A minibinder for a plant translation initiation factor, round by round

What does the covered surface look like? It is mostly helical: a long helix near the start of the target and another from further along, with loops beside them and a short stretch of strand. Oily side chains sit there among arginines and a few acids. The target is the beta subunit of eukaryotic translation initiation factor 2 from Brassicaceae, a protein that helps start translation, and the binder is a small helical protein of 74 residues. Every structure and every binding effect here is computed by a prediction model that scores the interface; none is measured.

Target sequence: MADESNEITEERFRMVLKIVRENIPEPAGDWLRRVIRLQTPQIVPEGEKKTAFVNFMDICNTMRRQPHHVSSFLRYGFGSRCSFDEQQRWVVLGRFKLENFEALLRRYVIEYVVCLICKSTDTILPKENRVFVLRCEKCGSRREAWQIPWK

Starting binder: NISEAIYEFLDFLEYLWKIMKKKDKRELFSLLEQVANTKDPKKIRRLYKKIIKVAKKTDPKGAAAYARALIVLQ

Folding the sequences together gives this model.
């Protein structure tokens, strides 16, 4: 018997909307502003070969994460040398764009800031037995976070 | 911020669907199925324009507001 129906049930409509929502590509910057209200990274050239992340410290504070931990992640992600300058800017060797920083910051937030279970950002990242552990203060979940290679 | 505008528009469509005429519900569903089944950004954009036109049949002012936001952000 044919399954042809002129009636679109609410369940069928919700299913197609779910698929459409799941397939929307969300730029990393829009995701970051929506999920944790992160400021837009201020990215400027620094001489011929370097890129400066001007509001790096403010962004670390908004995420409530230690600057050297965020720095280590970004260094690993860019695969290049980095340093802090006298103005507390994070400076990396290479010419990188805002989109590159936002993509890496989204990866950081997913691994080290957002609770996997309840999706809350009310989390802390204490060091327990020499490893960083993500603890959710909303649902109480706990997991070991990925350890950033030092090289 | 195009992604946020699209999410809000889909929420608007979910509300609107409950009060749409049966003919318009069927057209809207068909267009959304096409969005779900294609990855071509140009076709997706054209499909959203058609979806806005369908939504205008039920709530012209609400749909027009989303039309401007989606066009400006693209």
């Amino acid at each position: 018997m044919a399954d042809e129906s002129n009636e679109i049930t609410e369940e069928r409509f919700r299913m197609v909307l779910k698929i459409v929502r799941e397939n929307i590509p969300e730029p990393a910057g829009d995701w970051l502003r929506r999920v944790i209200r992160l400021q837009t990274p201020q990215i400027v050239p620094e001489g011929e070969k370097k890129t400066a992340f001007v509001n790096f410290m403010d962004i670390c504070n908004t995420m409530r994460r230690q600057p050297h931990h965020v720095s280590s992640f970004l260094r690993y992600g860019f695969g290049s040398r980095c340093s802090f300058d006298e103005q507390q800017r994070w400076v990396v060797l290479g010419r990188f764009k805002l989109e590159n920083f936002e993509a890496l910051l989204r990866r950081y937030v997913i691994e080290y800031v957002v609770c996997l279970i309840c999706k809350s950002t009310d989390t802390i990242l204490p060091k327990e037995n020499r490893v960083f552990v993500l603890r959710c203060e909303k649902c109480g979940s706990r997991r070991e976070a990925w350890q950033i290679p030092w090289k | 911020n195009i992604s946020e505008a699209i999410y809000e528009f889909l929420d608007f469509l979910e509300y609107l669907w409950k009060i749409m005429k049966k003919k318009d519900k069927r057209e809207l569903f068909s267009l959304l199925e096409q969005v779900a089944n294609t990855k071509d950004p140009k076709k997706i954009r054209r499909l959203y324009k058609k979806i806005i036109k369908v939504a205008k049949k039920t709530d012209p002012k609400g749909a027009a507001a989303y039309a401007r936001a989606l066009i400006v952000l693209q």

On the target, the first helix offers F13, L17, V20 and I24 beside R14 and R21. The later one offers R107, I110 and E111, and L116, I117 and K119 follow in a loop. The starting design has no confident predicted pose, so we cannot yet say what its residues touch.

True or false: with L13I, K18R and R26D, the binder is no longer predicted to bind as well as the best design so far, which is the start itself? L13 and K18 lie on the binder's first helix and R26 on its second, and none has a dependable contact to lose. False; it is predicted to bind about equally well, and the start stays. I13 now grazes the target's F13, D26 rests against I8, and R18 sits near R14, a like charge. Perhaps these contacts are too slight to matter.

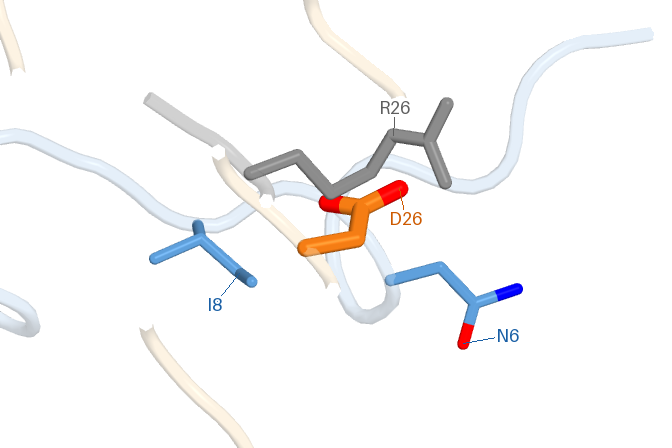
R26D on the binder, near N6 and I8 of the target; the old side chain is gray, the new one orange and the target's residues blue. Throughout, dashed lines are the polar contacts of just the one model drawn; the discussion ignores those that don't recur across predictions.

How does the variant with K18R and G62Y fare? K18 is on the first helix and G62 in a loop before the last helix, again with no reliable contacts beforehand. It is predicted to fare better, so both edits are carried forward. R18 again lies near the target's R14, and Y62 has no steady contact. The contacts do not explain the gain, and we cannot say which edit brings it.

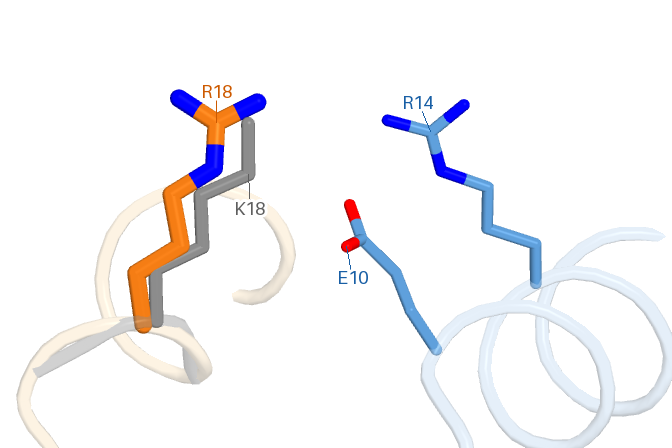
K18R on the binder, near E10 and R14 of the target, with the old binder laid onto the new pose.

Which way does predicted binding move with R18Q and A36W? R18 sits near the target's R14, while A36, on the second helix, packs against I19. Downward, and the best design so far stays. The confident pose is gone, so there are no new contacts to read. Tryptophan is far larger than alanine and may not fit beside I19, but the glutamine could be at fault too.

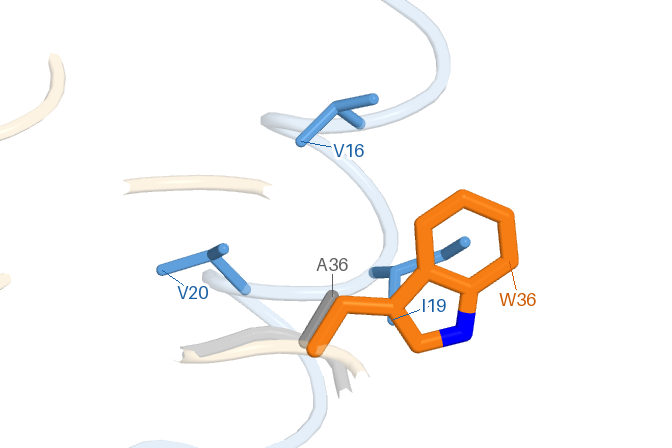
A36W on the binder, near V16, I19 and V20 of the target, with the variant laid onto the earlier design's pose.

True or false: with D11I, K21S and A64P, the binder is expected to bind less well than the best design so far? D11, on the first helix, forms a salt bridge with the target's R21; K21 touches nothing steadily; A64, on the last helix, grazes L116. False; it is predicted to bind far better, and all three edits are kept. The whole pose shifts. I11 packs on R21, R107 and I110, P64 packs on I117, and the binder's E4 gains a salt bridge with R34. Isoleucine probably suits the oily I110 better than a charge does, though the edits come together and none can take the credit alone.

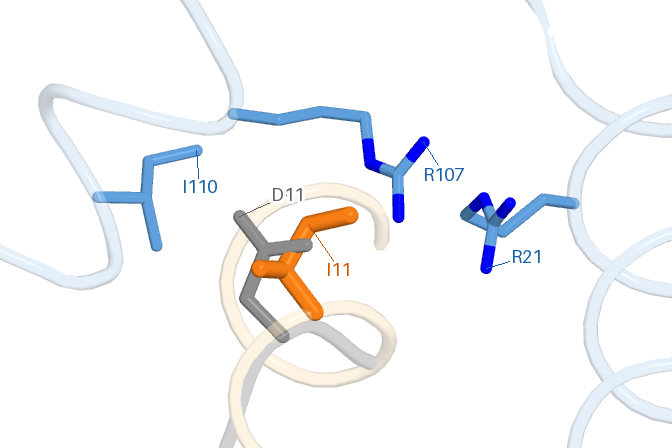
D11I on the binder, near R21, R107 and I110 of the target, with the old binder laid onto the new pose.

How does the variant with N1S, E8Q and K56E compare? N1 grazes the target's A28, K56 has no steady contact, and E8, on the first helix, packs on I110 and pairs with K119. It is predicted to fare far worse, and is dropped. Q8 still packs on I110 but loses the salt bridge, as an uncharged side chain must. That may be part of the cost. Elsewhere E4 loses its salt bridge with R34, and R18 its own with E111.

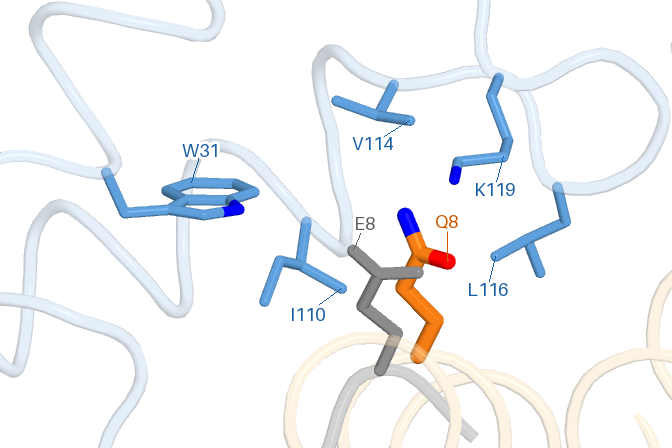
E8Q on the binder, near W31, I110, V114, L116 and K119 of the target.

Which direction does predicted binding take with E14R, L32M and A36V? E14, on the first helix, packs on the target's L17 and makes salt bridges with R21 and R107. On the second helix, L32 packs on F13, V16 and L17, and A36 on I19. Sharply downward; the edits are not kept. M32 and V36 hold their old contacts, and M32 adds V20. R14 finds E111 but now sits near R21, and this reversal of charge is a likely reason, though not an isolated one.

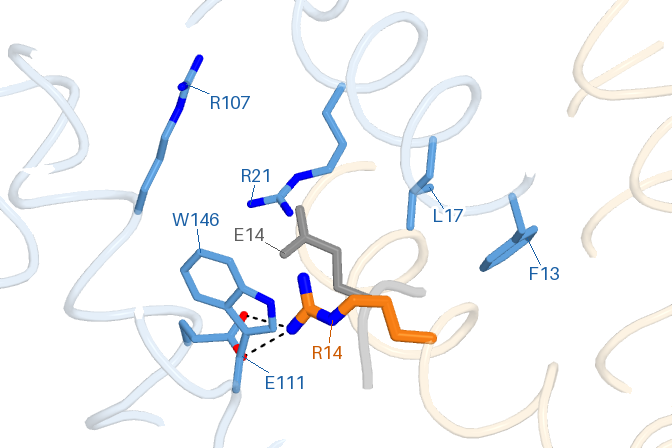
E14R on the binder, near F13, L17, R21, R107, E111 and W146 of the target.

True or false: with Y15V and R18K, the binder is no longer predicted to match the best design so far? Both residues are on the first helix. Y15 packs on the target's R143; R18 pairs with E111 and packs on W146, despite R143 close by. True; it is predicted to bind far less well, and the best design so far stands. V15 still touches R143, but K18 only grazes its neighbors, E144 and W146 among them. Lysine keeps the charge, yet here it loses the salt bridge, which may explain some of the drop.

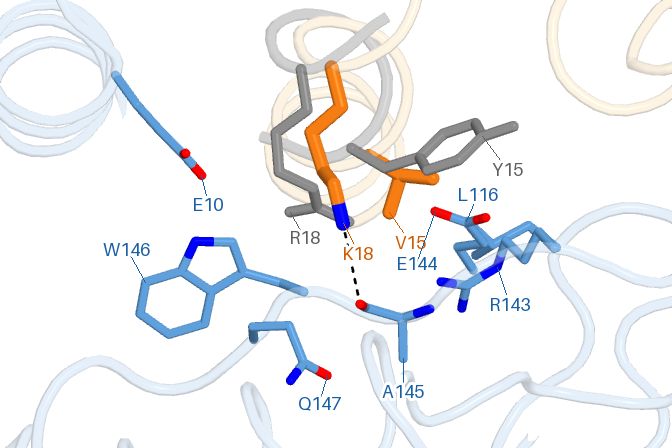
R18K and Y15V on the binder, near E10, L116, R143, E144, A145, W146 and Q147 of the target.

How does the variant with I11V, L28F and R68Q fare? I11 packs on the target's R21, R107 and I110; L28, on the second helix, packs on F13; R68, on the last helix, packs on K119 and hydrogen-bonds to the backbone of L116. It is predicted to fare far worse, and is set aside. The smaller V11 loses R21, F28 still packs on F13, and Q68 has no steady contact. The lost grip at position 68 may weigh most, but nothing here isolates it.

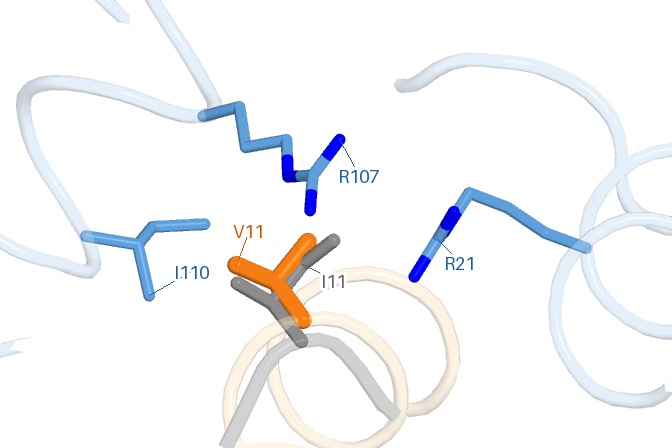
I11V on the binder, near R21, R107 and I110 of the target.

Where does predicted binding go with I6Y, L10E and V35M? I6 packs on the target's I24, L10 on L17, V20, R21 and I24, and V35, on the second helix, on V20. Far downward, and the best design so far is unchanged. No confident pose remains. A plausible reason is L10E, which puts a charge where leucine met mostly oily side chains, but the other two edits share the suspicion.

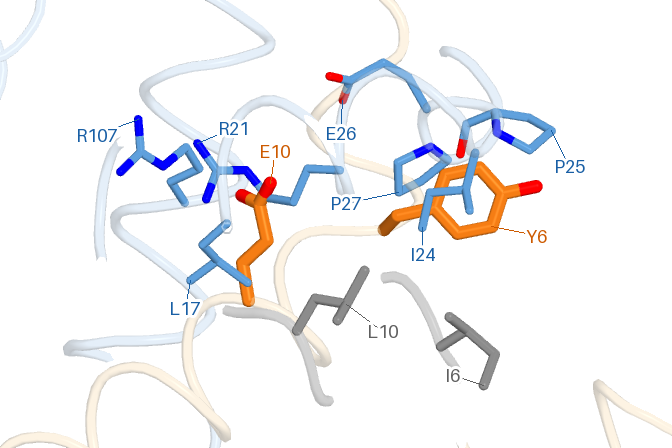
L10E and I6Y on the binder, near L17, R21, I24, P25, E26, P27 and R107 of the target, with the variant laid onto the earlier design's pose.

True or false: with L28Y, E33D and Y62L, the binder is predicted to bind less well than the best design so far? L28 packs on the target's F13, E33 on V16, and Y62, in its loop, on L116 and I117. True; it is predicted to bind far less well, so none of these edits is kept. Y28 still packs on F13, the shorter D33 only grazes V16, and L62 keeps I117 but loses L116. Leucine has no aromatic ring to spread over both, which may contribute.

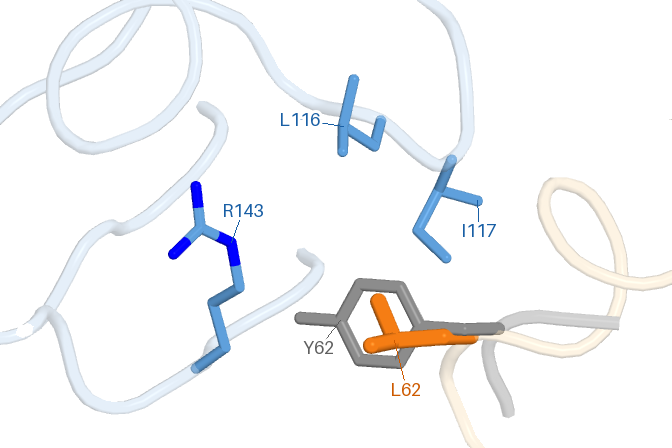
Y62L on the binder, near L116, I117 and R143 of the target.

How does the variant with A63S alone compare? A63 opens the last helix and has no steady contact with the target. It is predicted to fare far worse, and A63 remains. The confident pose disappears, yet no contact accounts for it. The cause may lie within the binder itself, but that is a guess.

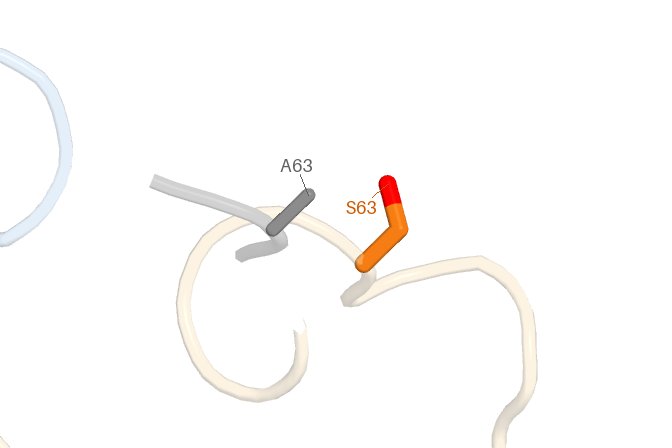
A63S on the binder, with no target residue close enough to be drawn.

Which way does predicted binding move with I6L alone? I6, on the first helix, packs on the target's I24. Upward, so L6 joins the best design so far. It still packs on I24, and A65, on the last helix, now packs on L116. The two side chains are equally oily and differ only in shape, so a slightly better fit is a reasonable guess.

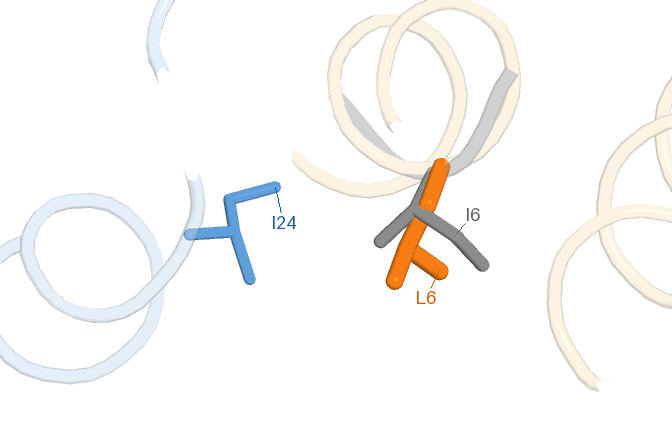
I6L on the binder, near I24 of the target.

True or false: with Y7F and R68N, the binder is no longer expected to bind as well as the best design so far? Y7, on the first helix, packs on the target's I24, P27 and I110; R68 packs on K119 and hydrogen-bonds to the backbone of L116. True; it is predicted to bind far less well, and both edits are dropped. F7 keeps P27 and I110 but trades I24 for E26, while N68 has no steady contact. Asparagine is shorter and uncharged, so it may simply fail to reach.

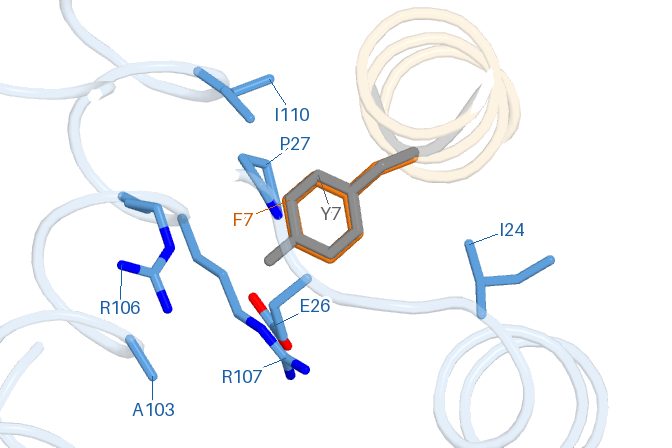
Y7F on the binder, near I24, E26, P27, A103, R106, R107 and I110 of the target.

How does the variant with K25I and R26T fare? Both residues start the second helix, where K25 grazes the target's I8 and R26 packs on it. It is predicted to fare far worse, and the best design so far keeps K25 and R26. I25 still grazes I8, and T26 now does no more than that. Threonine's shorter side chain may give less cover, though contacts on the first helix are lost as well.

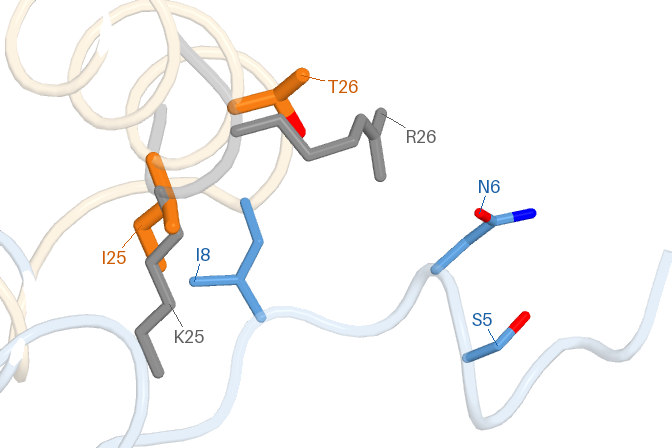
R26T and K25I on the binder, near S5, N6 and I8 of the target.

Which direction does predicted binding take with F29Y and K61Y? F29, on the second helix, packs on the target's I8, R12, F13 and V16; K61, in the loop, packs on I117. Steeply downward, and the edits are rejected. The confident pose is lost. Tyrosine adds a polar hydroxyl to a ring that sits among largely oily neighbors, which may hurt, but K61Y cannot be cleared.

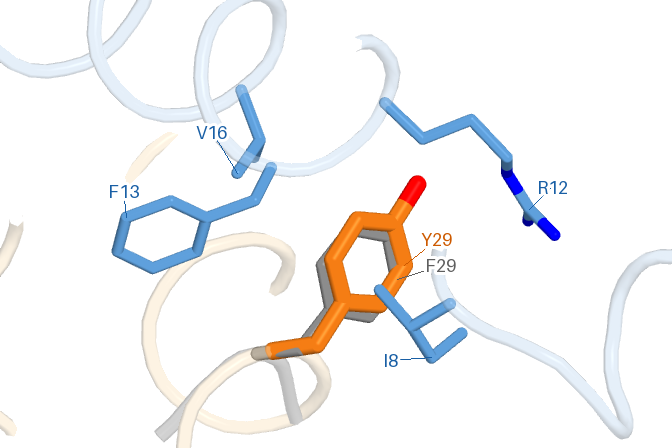
F29Y on the binder, near I8, R12, F13 and V16 of the target.

True or false: with L32F alone, the binder is predicted to bind less well than the best design so far? L32 packs on the target's F13, V16, L17 and V20. True; it is predicted to bind less well, and L32 stays. F32 keeps F13, L17 and V20 but loses V16, while the binder's L10 loses L17 and V20. The bulkier ring probably disturbs the packing around it.

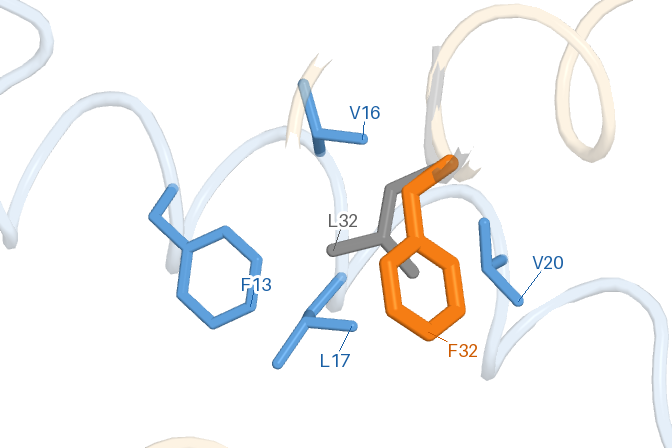
L32F on the binder, near F13, V16, L17 and V20 of the target.

So which design is the overall best? It is the one carrying I6L, D11I, K18R, K21S, G62Y and A64P, predicted to bind far better than the start.

Final binder: NISEALYEFLIFLEYLWRIMSKKDKRELFSLLEQVANTKDPKKIRRLYKKIIKVAKKTDPKYAPAYARALIVLQ

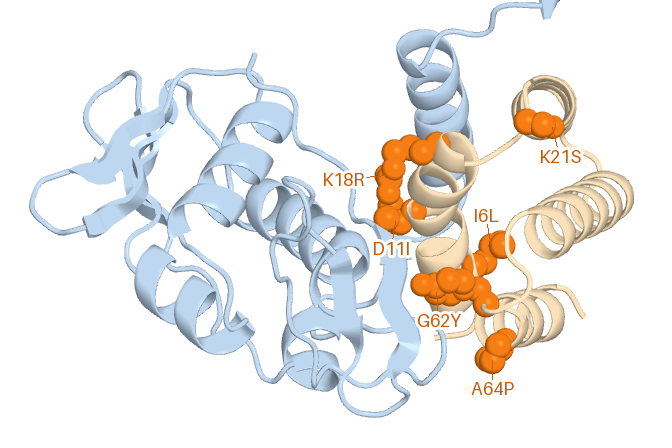
The whole final complex, with the target pale blue, the binder pale orange and the side chains that differ from the start as orange spheres.

What, then, does this target want from a binder? The predictions favor an oily face on the first two helices: L6, L10 and I11 on the first, L28, F29, L32 and V35 on the second, set against the target's F13, V16, L17, V20, I24 and I110. Size matters as well as oiliness. L6 beats isoleucine and L32 beats phenylalanine in edits tried alone, while A36 is best left small, as both larger replacements fail, though always in company.

Around that face, the predictions favor charges matched to their partners: E4 to R34, E8 to K119, E14 to R21 and R107, and R18 to E111. R68 appears to matter too, since glutamine and asparagine both lose its contacts, each alongside other edits. Y62 seems to suit L116, I117 and R143 near the last helix.

What should be avoided? The predictions speak against a charge at position 10 and a positive one at 14, though neither edit is tested alone. They speak most clearly against serine at 63, even though A63 touches nothing on the target: a residue can matter without sitting at the interface.